Q: The target is the transcriptional regulator SlyA from Clostridia: MDNNSKFCVELKVLVNSICRFLGQNSCDREGKNLTSIQLWIIHYLYENQGNDIFQRDLEVDFNIRRSTVSGIIQNMEKKGLISRESVERDARLKKITLTNDAMMLYQEMLAQITLIEKKMTENITEEEWTVFFRVLEKIKKNIQ
The starting design is a 73-residue minibinder: SSTEAAYSVLVLIMRGVISSMIEGAKTEEEREEFRFFERMLERMLRRGASLRSVLVLFYDLVRYARKIAEQNQ

Co-folded model of the target and the binder:
């Protein structure tokens, strides 16, 4: 098997391995009713806890129309996943924050993500990462 | 960053896997999740992806696959 054929096979094996690991280790009872967009908004808010996040930031980052984001945010608020709070500098601005319930849901998922993240990067040197990423960037450029 | 760009190849492969699963979609709710998956894949391909964000996508894929498997029981 040449390097090109081995590359495609090994990537498929990697994807299957990641899915299997997450399927064996996931505990998702509380996350079962989340839509994909809701999960990703929770992820985004968690990663940006040090910043005030507004609806416009979600519109831009997710490339979604204002009316659509507004509906998603209203639904998430009804589910108790987020809250909206006025900021001191302008009472008309409402920052979006995660509730304690949403934090708990995300932390369960994060435990699984952190576990596989550590497993995947175990025993890989910085030099190996540098070469790997350089090769991937070249592949990306070749097919764009 | 270069790290974010590097994981884009995994996103390309995930596109094929996700598309295959969504071809079996039986409800409009499932199709709406497919449209969201497409947006996130497009974003990752355009901007690059961190390992954590790629793993969130895998987590979401596994969650979706379980939901479909339970509905087909």
């Amino acid at each position: 098997m040449d390097n090109n054929s081995k590359f495609c096979v090994e990537l498929k094996v990697l994807v299957n391995s990641i899915c299997r690991f997450l399927g064996q280790n996931s505990c998702d009872r509380e996350g079962k009713n989340l839509t994909s967009i809701q999960l990703w908004i929770i992820h985004y808010l968690y990663e940006n806890q040090g910043n005030d996040i507004f609806q416009r930031d979600l519109e831009v980052d997710f490339n979604i129309r204002r009316s659509t984001v507004s509906g998603i945010i209203q639904n998430m608020e009804k589910k108790g996943l987020i809250s909206r709070e006025s900021v001191e500098r302008d009472a008309r601005l409402k920052k979006i924050t995660l509730t304690n319930d949403a934090m708990m849901l995300y932390q369960e998922m994060l435990a699984q993500i952190t576990l596989i993240e550590k497993k995947m990067t175990e025993n890989i040197t910085e030099e190996e990462w540098t070469v790997f990423f350089r090769v991937l960037e070249k592949i990306k450029k070749n097919i764009q | 960053s270069s790290t974010e760009a590097a994981y884009s190849v995994l996103v390309l492969i995930m596109r094929g896997v996700i598309s295959s699963m969504i071809e079996g979609a039986k409800t409009e709710e499932e199709r709406e999740e497919f449209r969201f998956f497409e947006r996130m894949l497009e974003r990752m391909l355009r901007r690059g992806a961190s390992l954590r964000s790629v793993l969130v996508l895998f987590y979401d894929l596994v969650r979706y696959a379980r939901k479909i498997a339970e509905q087909n029981q």
How does it sit?

A: Binder helix 3 runs across the target's Ile18, Leu22, Trp40 and Ile113. Helix 2 also meets Trp40, and helix 1 reaches Phe133 and Leu136. All structures and outcomes here are computed, with predicted complexes judged at their interface, and none is measured. Mutated residues are always the binder's, and the partners they touch are the target's.

Q: In the starting design, Ala6 rests on Phe133 and Leu136, Leu12 grazes Ile143, and Met40 touches Trp40 and Phe62. Is A6K/L12I/M40Q neutral for predicted binding?

A: No, it's detrimental. The binder shifts, Lys6 moves to Glu117 and Thr121, Ile12 meets Leu136, and Gln40 has no steady partner. Lost nonpolar packing may be the cost.

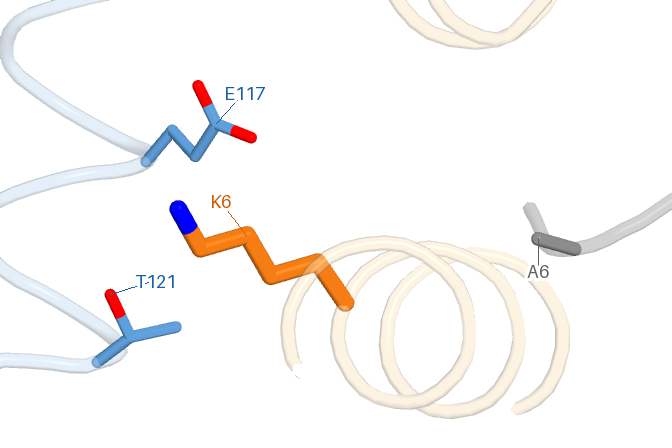
A6K near target Glu117 and Thr121, with the old side chain gray (overlaid on the new pose), the new one orange and target residues blue. Only one of the repeated predictions is pictured each time, with dashes for its possible hydrogen bonds; the text follows the consensus of the predictions, so the two can differ.

Q: Ala5 brushes Glu137 and Lys140, while Val9, like Ala6, touches Leu136. Is A5P/A6S/V9E predicted to bind less or more avidly?

A: Less avidly. Pro5 reaches Phe133, but Ser6 only grazes Lys140. Glu9 pairs with Lys140 yet sits near like-charged Glu137, probably a poor trade for hydrophobic contact.

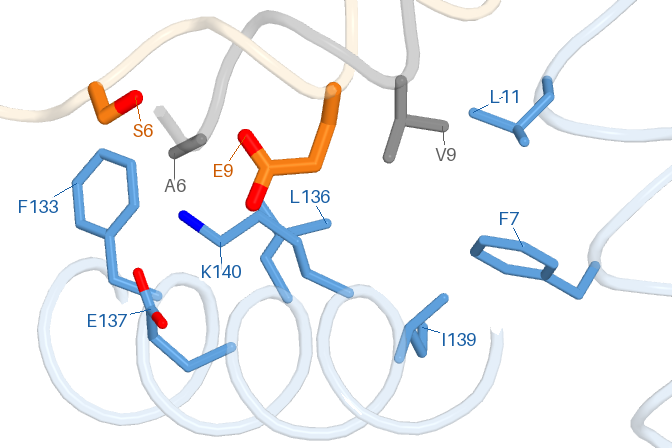
V9E and A6S near target Leu136, Glu137 and Lys140.

Q: Arg52 lies against Leu110 and pairs with Glu117; Glu70 has no steady partner. Tag the prediction for R52V/E70A: better, worse or tie.

A: Worse. The pose moves, Val52 only skims His43 and Leu110, and Ala70 stays free. Losing arginine's reach and charge is the likelier cause.

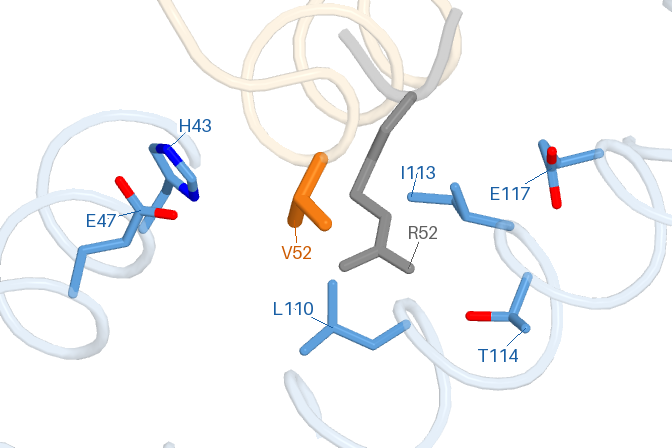
R52V near target His43, Leu110 and Glu117.

Q: Val9 touches Leu136, and Ile13 touches Leu11 and Val15. Is V9L/I13T predicted to be neutral?

A: No, it's detrimental. In a shifted pose, Leu9 finds Leu14 and Phe132, while Thr13 keeps only Val15. Contacts lost by binder Ala6 and Phe36 may outweigh the gains.

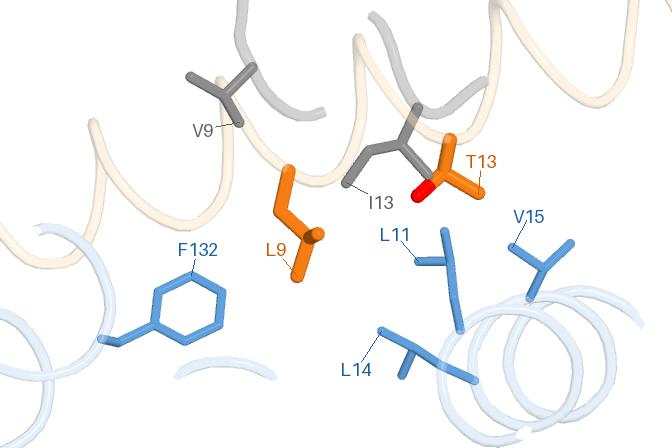
V9L and I13T, overlaid with the old binder, near target Leu14, Val15 and Phe132.

Q: Thr3 touches Phe133, Phe36 and Val56 meet Trp40, and Asp60 hydrogen-bonds to Ser36. Does T3V/F36N/V56Y/D60H bind less or more avidly in the model?

A: Less avidly. Val3 comes free, Asn36 keeps only Ile37, Tyr56 spreads from Leu39 to Ile113, and His60 loses Ser36. The larger rings may push the binder into its altered pose.

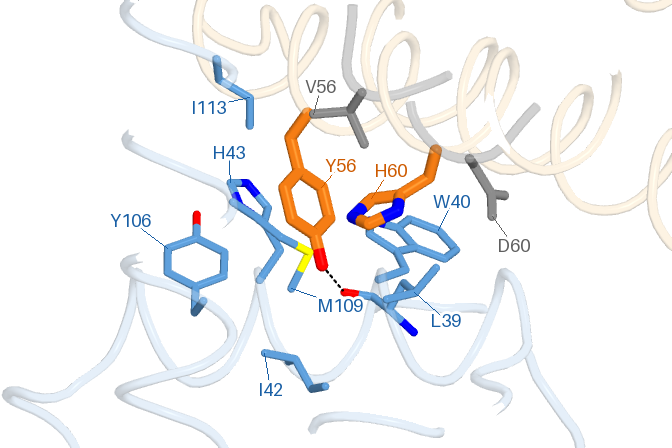
V56Y and D60H near target Leu39, His43 and Met109.

Q: Ala5 is peripheral, Val9 touches Leu136, Leu51 meets Glu117, and Phe58 covers Val15, Ile18 and Cys19. Which predicted tag fits A5G/V9L/L51H/F58L?

A: Better, so it becomes the current lead. The binder resettles with Leu9 against Met120, Trp129 and Phe132, and Leu58 on Leu22; Gly5 and His51 touch little. Leu9's hydrophobic seat probably helps, but V9L also appeared in a losing variant, so context matters.

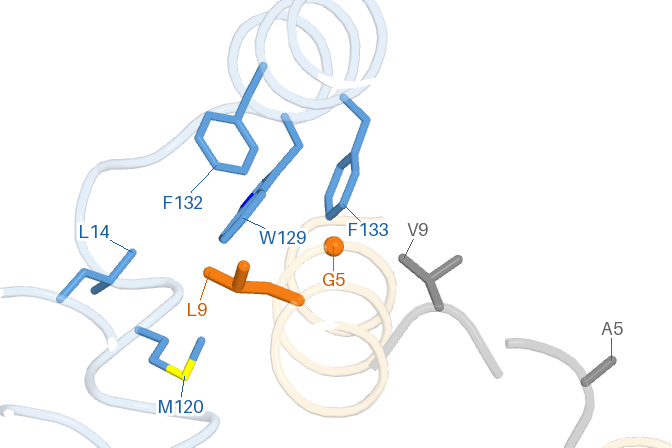
V9L and A5G, overlaid with the old binder, near target Met120, Trp129 and Phe132.

Q: Ser1 now hydrogen-bonds through its backbone to Glu126, and Arg66 rests on Gly23. Is S1P/R66I neutral for predicted binding?

A: No, it's highly detrimental. The pose shifts and both new residues only graze the target. The binder's tip may have lost an anchor.

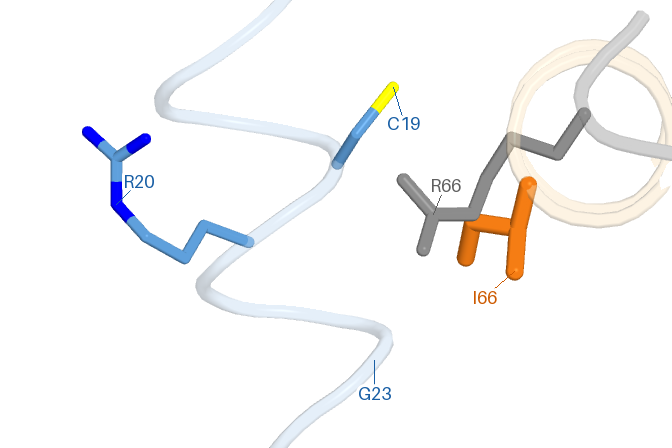
R66I near target Cys19 and Gly23.

Q: Besides Ser1's bond, Asp60 bonds to Ser36 and Trp40, and Arg63 to the Leu34 backbone. Is S1G/D60E/R63H expected to bind less or more avidly than the current lead?

A: Far less avidly. Glu60 and His63 turn to Arg29, and Gly1 scarcely reaches Glu126. One new salt bridge apparently cannot replace those hydrogen bonds.

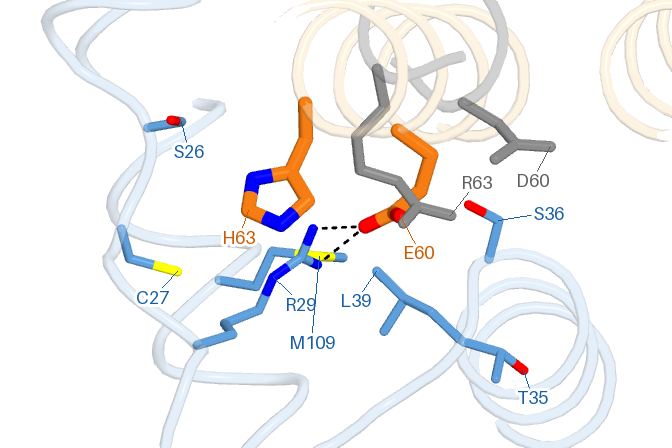
D60E and R63H near target Arg29, Ser36 and Leu39.

Q: Leu9 sits among Met120, Trp129 and Phe132, and Arg66 on Gly23. How would you tag the L9W/R66K prediction?

A: Worse. Lys66 bonds to the Gly23 backbone, but Trp9 loses Met120 and the binder's tip loses hydrogen bonds. Tryptophan may be too bulky here.

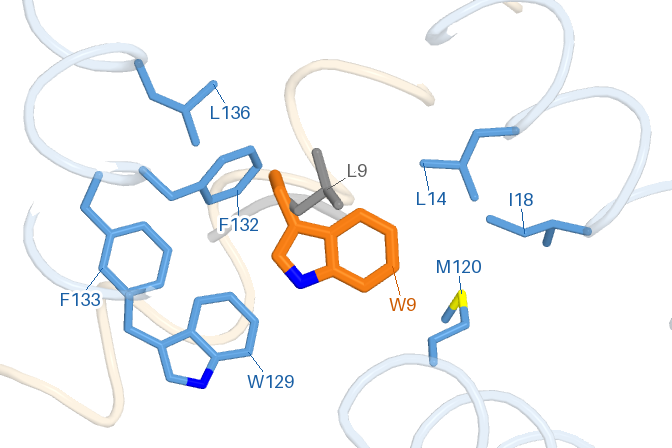
L9W near target Met120, Trp129 and Phe132.

Q: Ser1 holds Glu126, Tyr59 touches Met109 and bonds to the Cys27 backbone, and Ala69 is free. Is S1P/Y59F/A69R neutral in the model?

A: No, it's strongly detrimental. Phe59 trades its hydrogen bond for contact with Ile113, while Pro1 and Arg69 have no steady partners. The tip loosens again, making Ser1's loss a suspect.

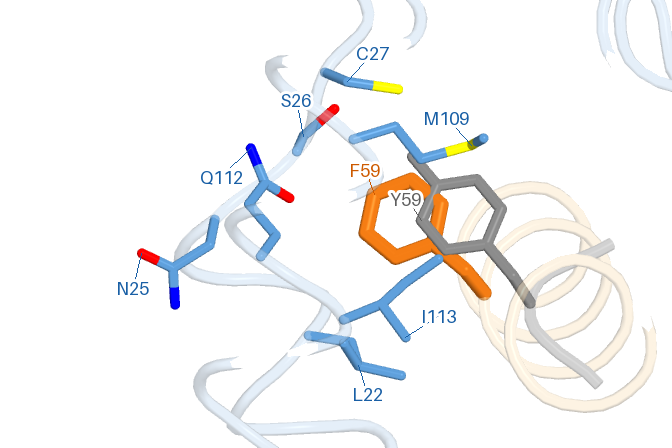
Y59F near target Cys27, Met109 and Ile113.

Q: Ser2 holds Thr121, Ile124 and Trp129, Leu55 touches Ile113 and Glu117, Leu58 meets Leu22, and Tyr59 meets Cys27 and Met109. Is S2T/L55V/L58K/Y59I predicted to bind less or more avidly?

A: Much less avidly. Thr2 nearly lets go, Val55 moves to Leu110, Lys58 pairs with Glu117, and Ile59 reaches Leu39. The shifted binder seems to abandon its hydrophobic fit.

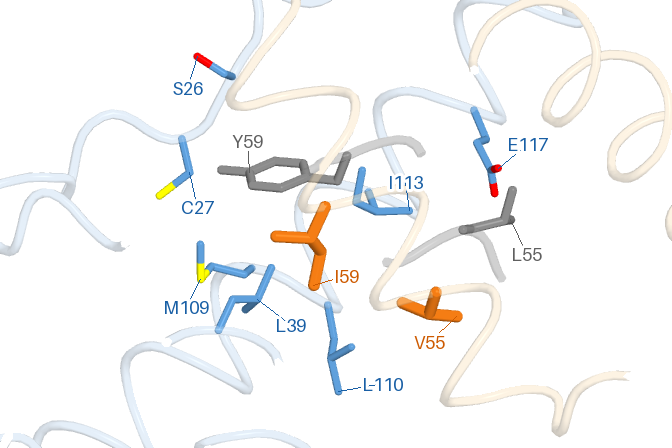
Y59I and L55V near target Leu39, Leu110 and Ile113.

Q: Val56 nestles among Trp40, His43 and Met109, and Asp60 bonds to Ser36 and Trp40. Better, worse or tie for V56L/D60K, as predicted?

A: Far worse. No reliable pose emerges, so contacts cannot explain it. Extra bulk and a reversed charge are plausible causes.

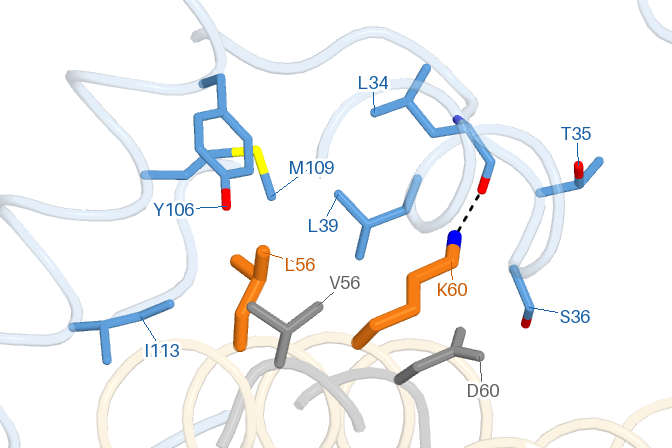
V56L and D60K near target Ser36, Leu39 and Met109.

Q: Ile13 touches Val15, and Gly16 has no steady partner. Is I13T/G16I neutral for predicted binding?

A: No, it's beneficial, and becomes the current lead. Ile16 covers Leu11 and Val15, Thr13 adds Ile18, and binder Leu9 gains Leu14 and Ile18. Isoleucine probably fills space that glycine left empty, though neither mutation appears alone.

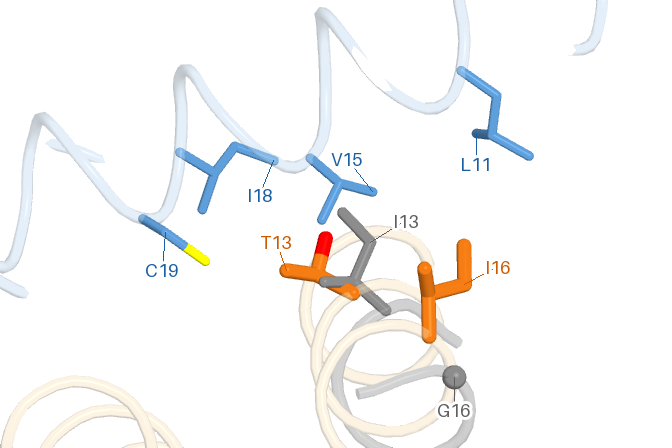
I13T and G16I near target Leu11, Val15 and Ile18.

Q: In this lead Ser2 skims Glu126, and Val62 lies on Cys19 and Leu22. Does S2K/V62S bind less or more avidly in the model?

A: Less avidly. Lys2 pairs with Glu126, but Ser62 loses Cys19 and the pose moves. Serine likely covers this nonpolar patch poorly.

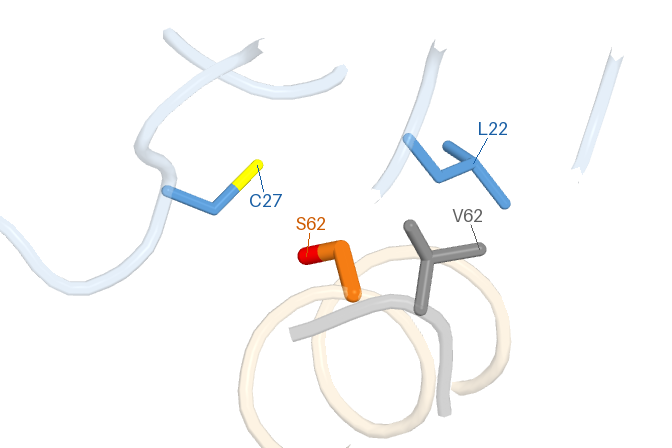
V62S, overlaid with the old binder, near target Leu22 and Cys27.

Q: Met40 touches Trp40, Tyr59 meets Cys27 and Met109, and Tyr64 is free. Tag the prediction for M40Q/Y59V/Y64Q.

A: Better, and it is the new current lead. Val59 sits on Met109 and Ile113, and Gln64 bonds to Ser36, which may offset Gln40 losing contact. Tyr59's hydrogen bond appears dispensable.

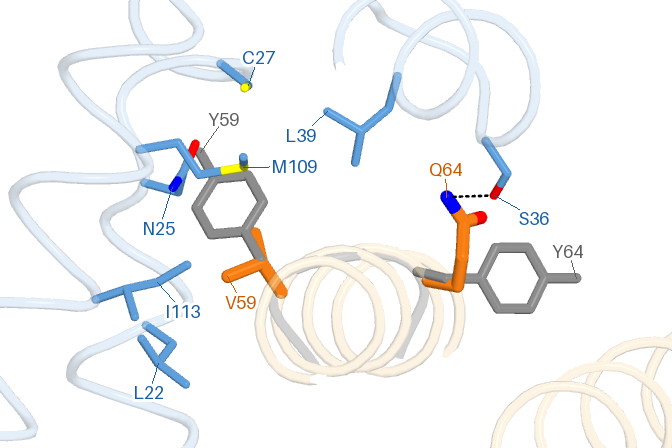
Y59V and Y64Q near target Ser36, Met109 and Ile113.

Q: Ala6 now tucks against Met120 and Trp129, and Ser8 touches Phe133. Is A6K/S8A predicted to be neutral?

A: No, it's severely detrimental. Ala8 keeps Phe133, but Lys6 moves to Thr121, and binder Leu9 loses Leu14 and Ile18. Helix 1 seems less well seated with this pair.

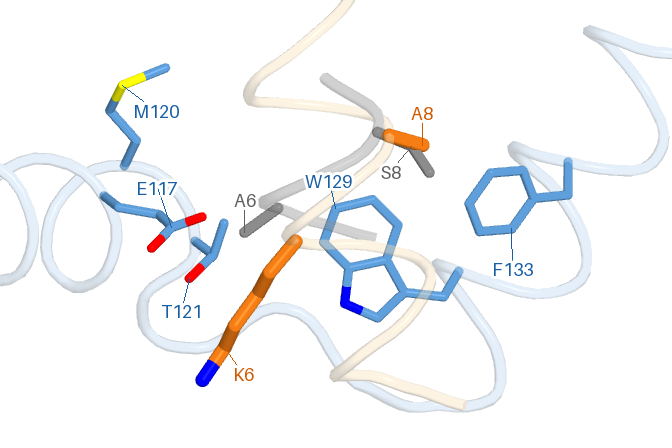
A6K and S8A near target Met120, Thr121 and Phe133.

Q: With Ala6 on Met120 and Trp129, and Asp60 bonded to Ser36 and Trp40, is A6K/D60N expected to bind less or more avidly?

A: About equally, so the lead stays. Lys6 keeps Trp129, and Asn60 bonds to the Ser36 backbone. Lysine is thus sometimes tolerated, and size and hydrogen bonding may matter more than charge at position 60.

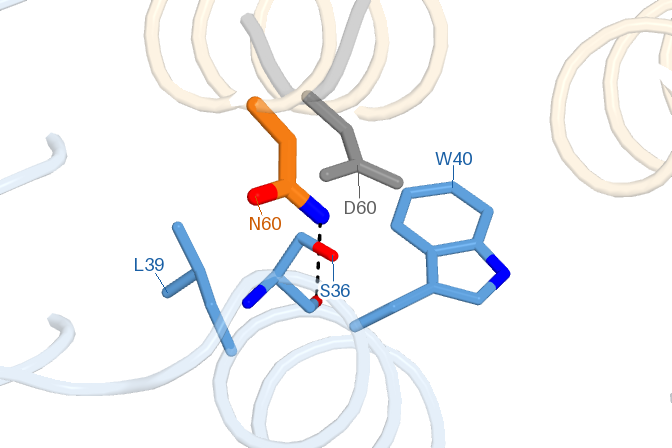
D60N near target Ser36, Leu39 and Trp40.

Q: Val59 touches Met109 and Ile113, and Arg66 touches Gly23. Which predicted tag fits V59L/R66Y?

A: Tie, leaving the lead unchanged. Leu59 adds Leu22 and Tyr66 adds Cys19, but contacts lost elsewhere may cancel the gain.

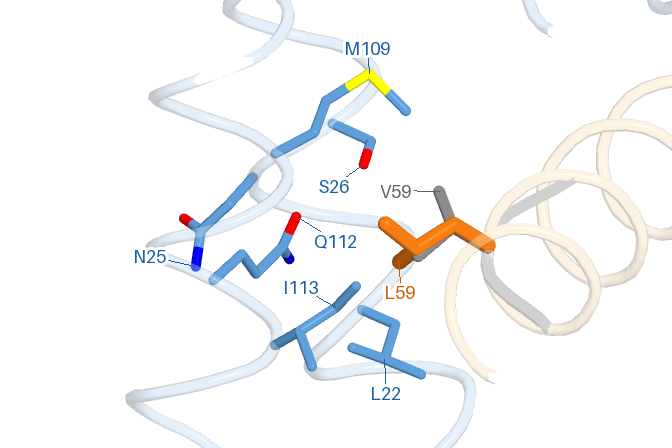
V59L near target Leu22, Met109 and Ile113.

Q: Ser2 touches Thr121 and bonds to the Ile124 backbone, Phe37 is free, and Leu55 lies on Ile113 and Glu117. Is S2I/F37V/L55H neutral in the model?

A: No, it's highly detrimental. Val37 grazes Ser36 and His55 bonds to Glu117, but Ile2 loses its hydrogen bond and helix 1 sheds packing. Isoleucine's lack of a hydroxyl may contribute.

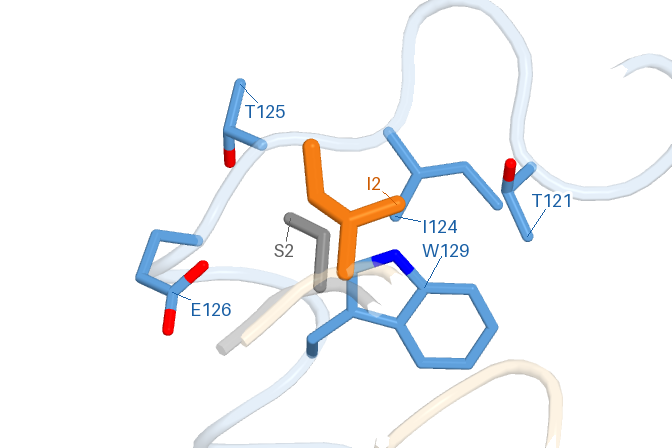
S2I near target Thr121, Ile124 and Trp129.

Q: Which design is best overall?

A: The one carrying A5G/V9L/I13T/G16I/M40Q/L51H/F58L/Y59V/Y64Q, with a confidently modelled interface and far better predicted binding than the start: SSTEGAYSLLVLTMRIVISSMIEGAKTEEEREEFRFFERQLERMLRRGASHRSVLVLLVDLVRQARKIAEQNQ

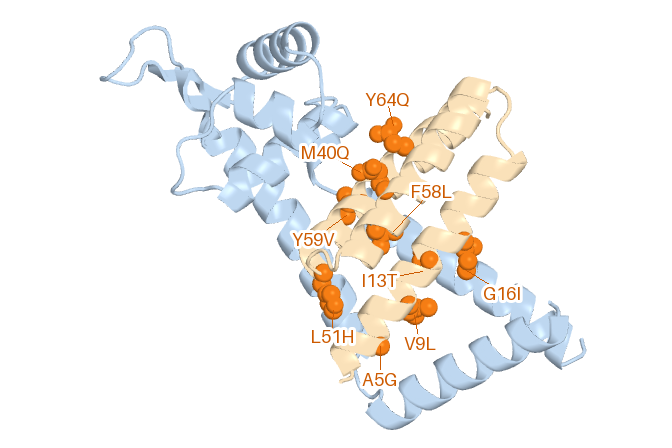
The final complex, with the target pale blue, the binder pale orange and side chains changed from the start as orange spheres.

Q: What does this target want from a binder?

A: The predictions favor aliphatic side chains on both main helices. On binder helix 1, Leu9 fits among the target's Met120, Trp129 and Phe132, and Ile16 covers Leu11 and Val15. On helix 3, leucine or valine at 55, 56, 58, 59 and 62 covers the target's Leu22, Trp40, Met109 and Ile113.

Around that core, they favor binder serines at 1 and 2, arginines at 52 and 63, and short hydrogen-bonding aspartate or asparagine at 60, with Gln64 also reaching the target's Ser36. They disfavor charge or great bulk at 9, larger residues at 56 and 60, and polar replacements at 55, 58 and 62. Because the mutations come in groups, each preference is an inference.